Edits to a minibinder against a Bacillota WYL domain-containing protein

The starting design is a helical minibinder of 64 residues: SEEYVKLLKKLMEAFKGNREAFREIIAKMYKMFKKSGIDDPEDLEEYITNTIKFLLDLIKEEQQ

Its target is a WYL domain-containing protein from Bacillota, possibly a single domain of it: MLRVSNQKDNNDDIKIKRLYADDVGICGKVIIIQNAMNKNVNVKIRYNSKQEILNKEIPPVKIVKFIDKNLFYLISIENGELAYYRINRIIDIKLTKTKSIVSDEDLKLLDIFDYGYHICNRH

Computed backbone of the complex, before any changes:
């Protein structure tokens, strides 16, 4: 029966698994989204909502990571409301040349993230 | 660029000499960015550089 490796070996395995799993895909999508936000342009996404595959063009306004889970979300504002997209469920993403149109008033909706708000699947 | 090469070396060290896995990860970044519409070689290098910086930052956070 093979023994489980020591804690040092487990940490090295965890780092390698993070680089091989979906982490590279998530990190690359975060970089694409950051560039879209810097250029103030929409992104086109194909998104797995669990009920259906969504194809949407959305204005990216923020990326959040929730502390109690290693989850990254893309935040958009659509029709005056916050929209949340889990980045690991984004199948495809493309930059567009379409300027993002989000009012300064609607951007105030992002203030909730200044209070350390958590969004998780626990409930 | 010099920054790009330096970051590639740091990432390869995280792979503990697994050169095949390292090349596969770089190829996946390249393919993903091209599929996302980033075709210009200078843009591709910039996006890959920033992805590597982000990955290295995540690794550093885990070590704390």

The binder lays its second and third helices against a helical stretch of the target running from Tyr20 to Asn35. Binder Ile25, Met29, Met32 and Phe33 cover target Val24, Gly25, Gly28 and Ile32, while binder Thr51, Phe54, Leu55 and Leu58 gather around target Cys27. At the edge, binder Lys35 forms a salt bridge with target Asp92. All structures and binding outcomes here are predicted, and none is measured.

The first step is Y47S, in the third helix, where Tyr47 rests on target Ile31, Ile32 and Asn35. Computed binding goes up, and the variant becomes the baseline. Ser47 only grazes target Ile31 and Asn35, but binder Phe33 now reaches Ile31, and binder Ser36 meets Ile32 and trades its hydrogen bond to the target Ile93 backbone for a backbone-to-backbone bond with target Leu95. Removing the bulky ring probably lets the second helix settle differently.

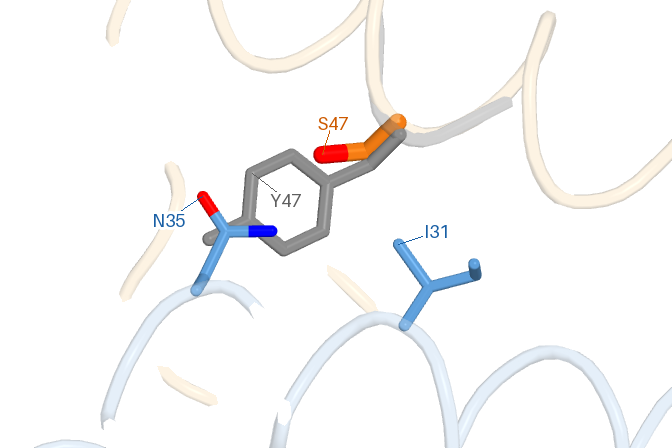
Y47S near target Ile31 and Asn35, with the old binder laid onto the new pose, the old side chain gray, the new one orange and target residues blue. In every panel, a dashed line is a polar contact in that particular model; the text goes by what most predictions agree on, which may be fewer bonds.

Next, E61R replaces a third-helix glutamate that forms a salt bridge with target Lys65. The variant is a poorer predicted binder and is dropped. Arg61 finds no lasting contact, presumably because the charge reversal puts a positive group where the lysine favors a negative one.

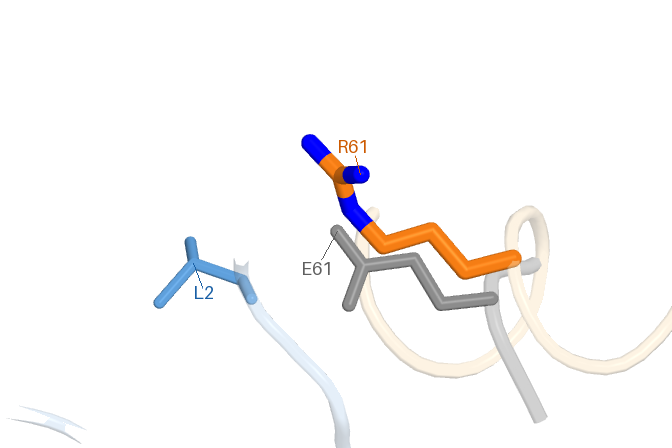
E61R with target Leu2, the old binder laid onto the new pose.

S47E and F54L come together in the third helix, where Ser47 brushes target Ile31 and Asn35 and Phe54 lies against target Cys27, Val30 and Phe72. The pair is far inferior by the score, and the baseline stands. No reliable pose emerges. Glutamate may crowd a tight spot, or leucine may fit the hydrophobic patch badly, but the effects cannot be separated.

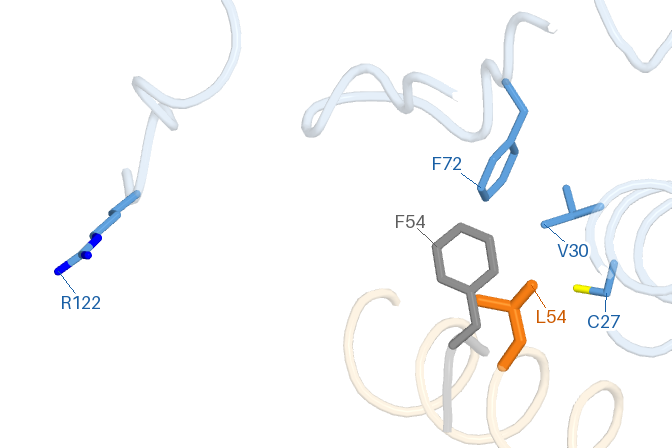
F54L with target Cys27, Val30, Phe72 and Arg122.

K16W alters the loop after the first helix, where Lys16 leans on target Ile16. It underperforms in silico and is not kept. Trp16 touches target Val4 instead, so the large ring may be trading a useful contact for a less useful one.

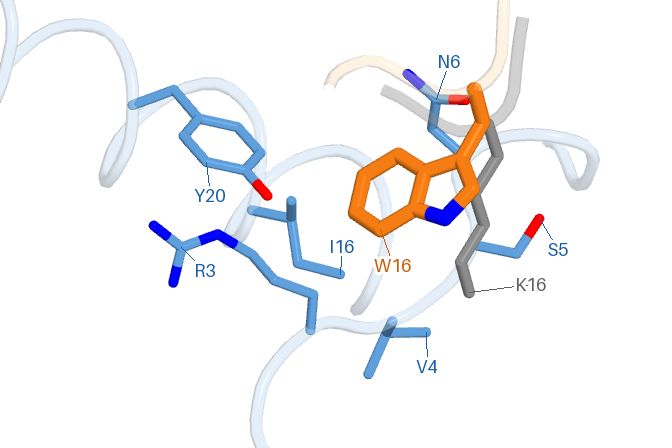
K16W with target Arg3, Val4, Ser5, Asn6, Ile16 and Tyr20.

F54M changes, on its own, the ring that contacts target Cys27, Val30 and Phe72. The result is a better predicted binder and the new baseline. Met54 keeps the same partners, while binder Lys16 gains a salt bridge with target Asp12 and binder Ile25 regains contact with target Tyr20. A flexible, unbranched side chain may follow this patch better than a rigid ring or a branched leucine.

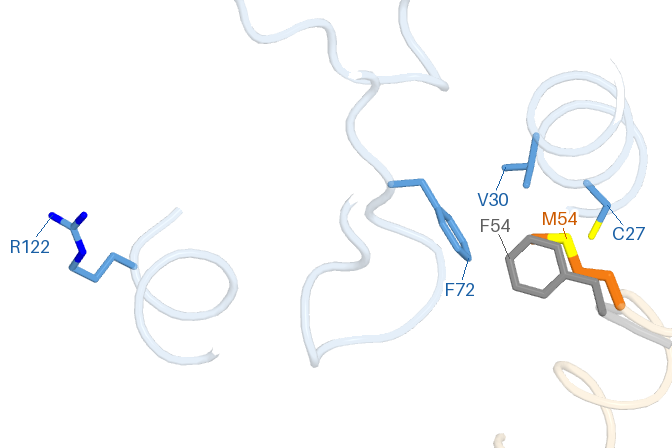
F54M with target Cys27, Val30, Phe72 and Arg122.

I25V shortens a second-helix residue lying on target Tyr20 and Val24. Computed binding is essentially unchanged, so Ile25 stays. Valine reaches both partners, suggesting that the extra carbon contributes little.

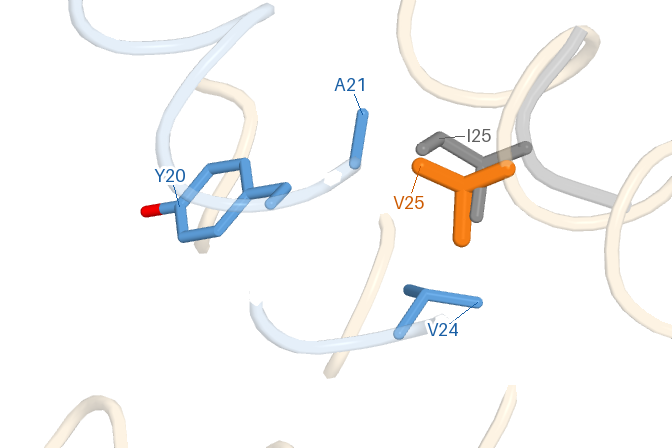
I25V with target Tyr20, Ala21 and Val24.

K28F and S36R both fall in the second helix. Lys28 hydrogen-bonds to the target Tyr20 backbone and touches target Val24, while Ser36 sits on target Ile32 and bonds backbone to backbone with target Leu95. The variant is a much poorer predicted binder and is discarded. It cannot be placed with confidence. Phenylalanine cannot supply the lysine's hydrogen bond, and arginine may be too long for position 36; either could be responsible.

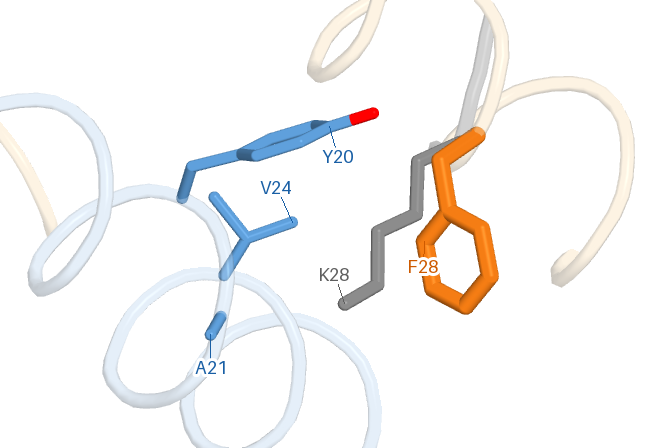
K28F with target Tyr20, Ala21 and Val24, the variant laid onto the earlier design's pose.

S36A and T51A trim Ser36, beside target Ile32 and Leu95, and third-helix Thr51, which rests on target Cys27. Together they outperform the baseline in silico and replace it. Ala36 keeps the packing and the backbone bond, which needs no hydroxyl, and Ala51 only skims target Cys27 and Ile31. Salt bridges appear from binder Glu24 to target Lys17 and from binder Asp43 to target Lys39. Small, helix-favoring alanines plausibly suit this close approach, though neither edit can be credited alone.

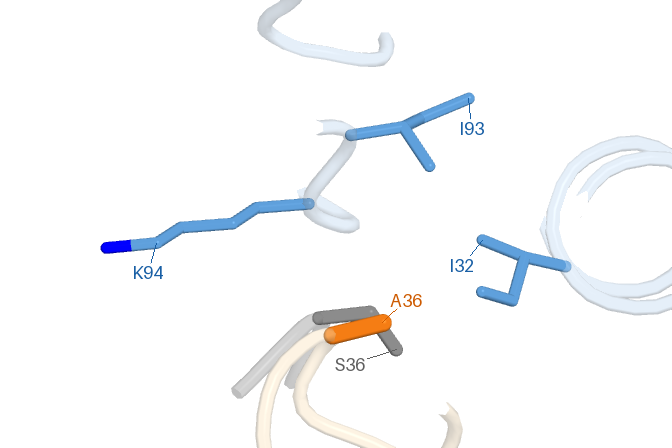
S36A with target Ile32, Ile93 and Lys94.

The next step combines N18R and S47I. Loop residue Asn18 hydrogen-bonds to target Asp13 and touches target Ile16, and Ser47 by now hydrogen-bonds to target Asn35. Computed binding goes down sharply, and neither edit is retained. Arg18 forms a salt bridge with Asp13 and Ile47 presses on target Ile31 and Asn35, but the pose shifts, costing the serine's hydrogen bond and the bridge from binder Glu24 to target Lys17. Renewed bulk at 47 is a plausible cause, although the arginine may contribute.

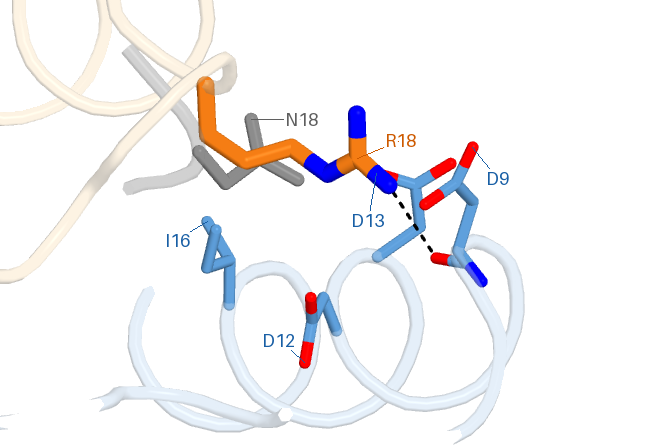
N18R with target Asp9, Asp12, Asp13 and Ile16.

F15R and E62Q act at opposite ends of the chain. First-helix Phe15 contacts target Ile16 and Tyr20, while third-helix Glu62 hydrogen-bonds to target Asn70 and sits near the like-charged target Asp23. The pair ties with the baseline in silico and is not adopted. Arg15 has no stable partner, whereas Gln62 touches Tyr20 and hydrogen-bonds to Asp23. Relief of charge repulsion may offset the lost packing, or both changes may matter little.

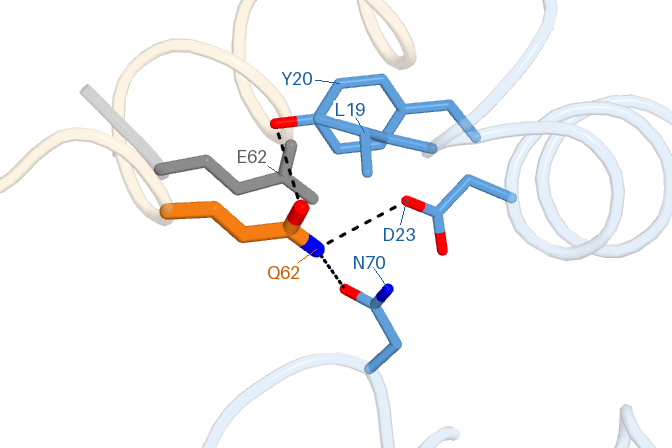
E62Q with target Leu19, Tyr20, Asp23 and Asn70.

L58M replaces a third-helix leucine now lying against target Asp23 and Phe72. It is comparable by the score, and Leu58 remains. Met58 keeps Asp23 and swaps Phe72 for target Ile26 and Asn70, apparently an even exchange.

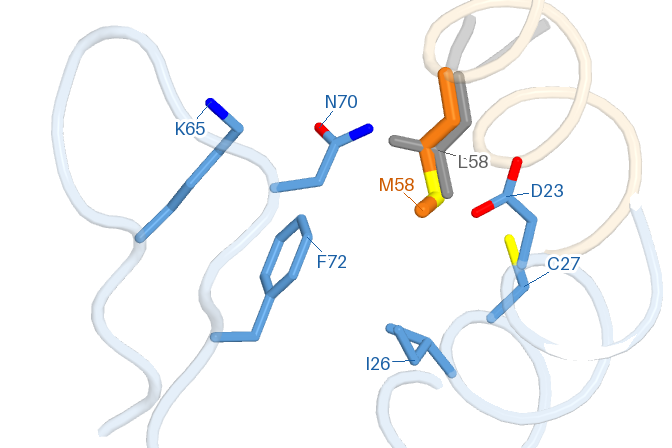
L58M with target Asp23, Ile26, Cys27, Lys65, Asn70 and Phe72.

R19E reverses the charge of a second-helix residue with no regular target contact. Computed binding holds level, and the baseline is kept. Glu19 also stays clear of the target, which likely explains the indifference.

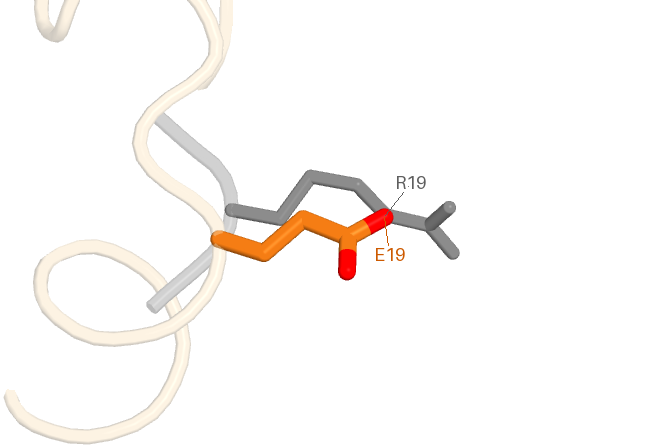
R19E, with no target residue close enough to be drawn.

E24D and A36V change the second helix, where Glu24 pairs with target Lys17 and Ala36 meets target Ile32 and the Leu95 backbone. This combination is expected to hurt greatly and is set aside. Asp24 keeps the salt bridge, but Val36 loses the backbone bond, and the links from binder Asp43 to target Lys39 and binder Ser47 to target Asn35 disappear. That pattern suggests the branched valine pries this end apart, though it is not tested alone.

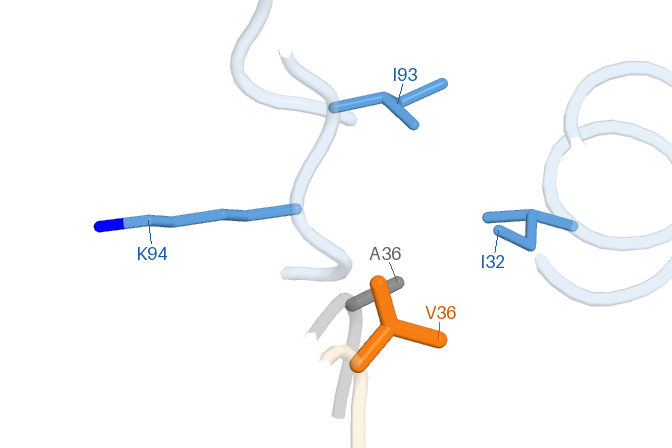
A36V with target Ile32, Ile93 and Lys94.

A36N and L58W enlarge Ala36, next to target Ile32 and Leu95, and Leu58, next to target Asp23 and Phe72. The variant underperforms by a wide margin in silico and is rejected. Its pose is too uncertain to yield contacts. Crowding at either site is possible, and it would fit the other large losses that accompany a residue bigger than serine at 36.

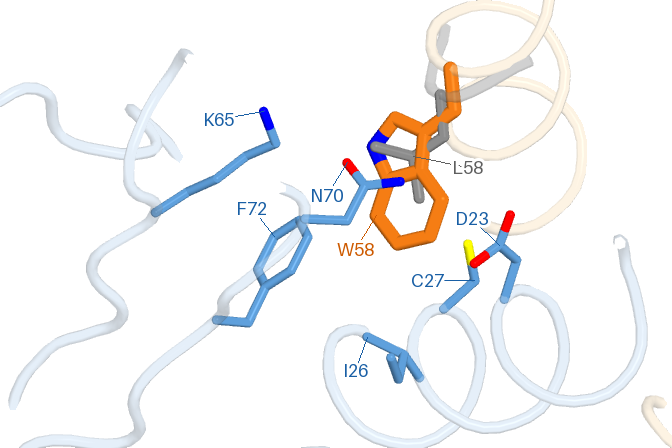
L58W with target Asp23, Ile26, Cys27, Lys65, Asn70 and Phe72.

F15L and D43E alter Phe15, on target Ile16 and Tyr20, and third-helix Asp43, which pairs with target Lys39. The variant is superior by the score and becomes the baseline. Leu15 retains only Tyr20, Glu43 preserves the salt bridge, and binder Lys28 gains a hydrogen bond to the target Ala21 backbone. The longer acid may reach its lysine more easily, but the contacts do not show which edit helps.

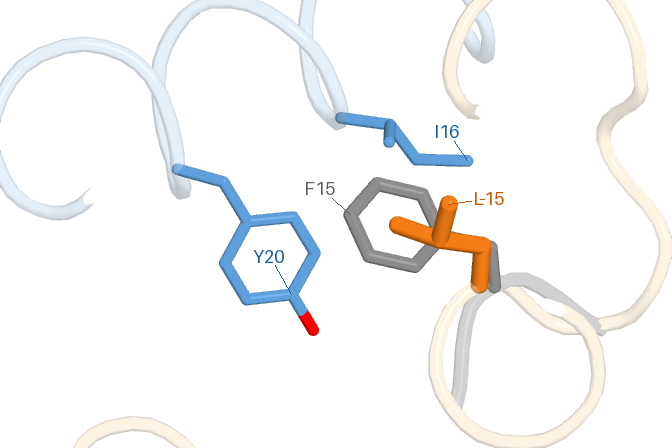
F15L with target Ile16 and Tyr20.

A21L enlarges a second-helix alanine in glancing contact with target Ile16. Computed binding hardly moves, so Ala21 stays. Leu21 reaches target Lys17 while binder Asn18 loses its hydrogen bond to target Asp13, and the two changes may cancel.

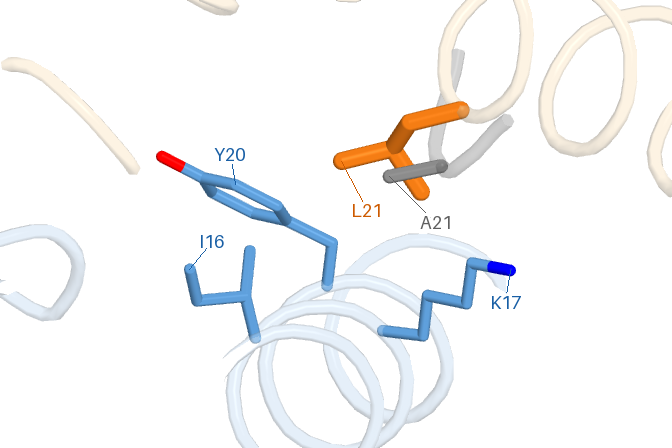
A21L with target Ile16, Lys17 and Tyr20.

The best design carries F15L, S36A, D43E, Y47S, T51A and F54M. It is a far better predicted binder than the start, with a confidently modelled interface: SEEYVKLLKKLMEALKGNREAFREIIAKMYKMFKKAGIDDPEELEESITNAIKMLLDLIKEEQQ

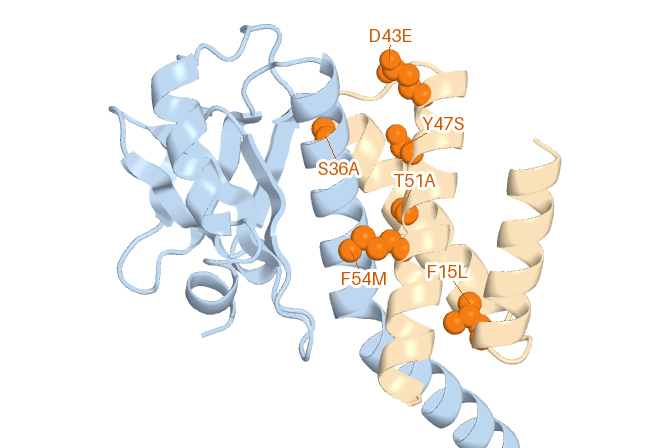
The whole final complex, with the target pale blue, the binder pale orange and the side chains that differ from the start as orange spheres.

For this target, the predictions favor a hydrophobic face built from binder Ile25, Met29, Met32, Phe33, Met54, Leu55 and Leu58, covering the target from Val24 to Ile32 and reaching Phe72. Methionine is preferred to phenylalanine at binder position 54, while valine at 25 and methionine at 58 are tolerated. Where the chains approach closely, small residues are favored: serine at binder position 47, facing target Asn35, and alanines at 36 and 51, with the backbone of 36 bonded to target Leu95.

Around the rim, the modelled interface pairs acids at binder positions 24, 43 and 61 with target Lys17, Lys39 and Lys65, and binder Lys35 with target Asp92. Binder Asn18 and Lys28 add hydrogen bonds, and Leu15 covers target Tyr20. The predictions argue against arginine at binder position 61 and tryptophan at 16. They also discourage side chains larger than serine at 36 and 47, although that evidence, apart from Y47S, comes from paired edits.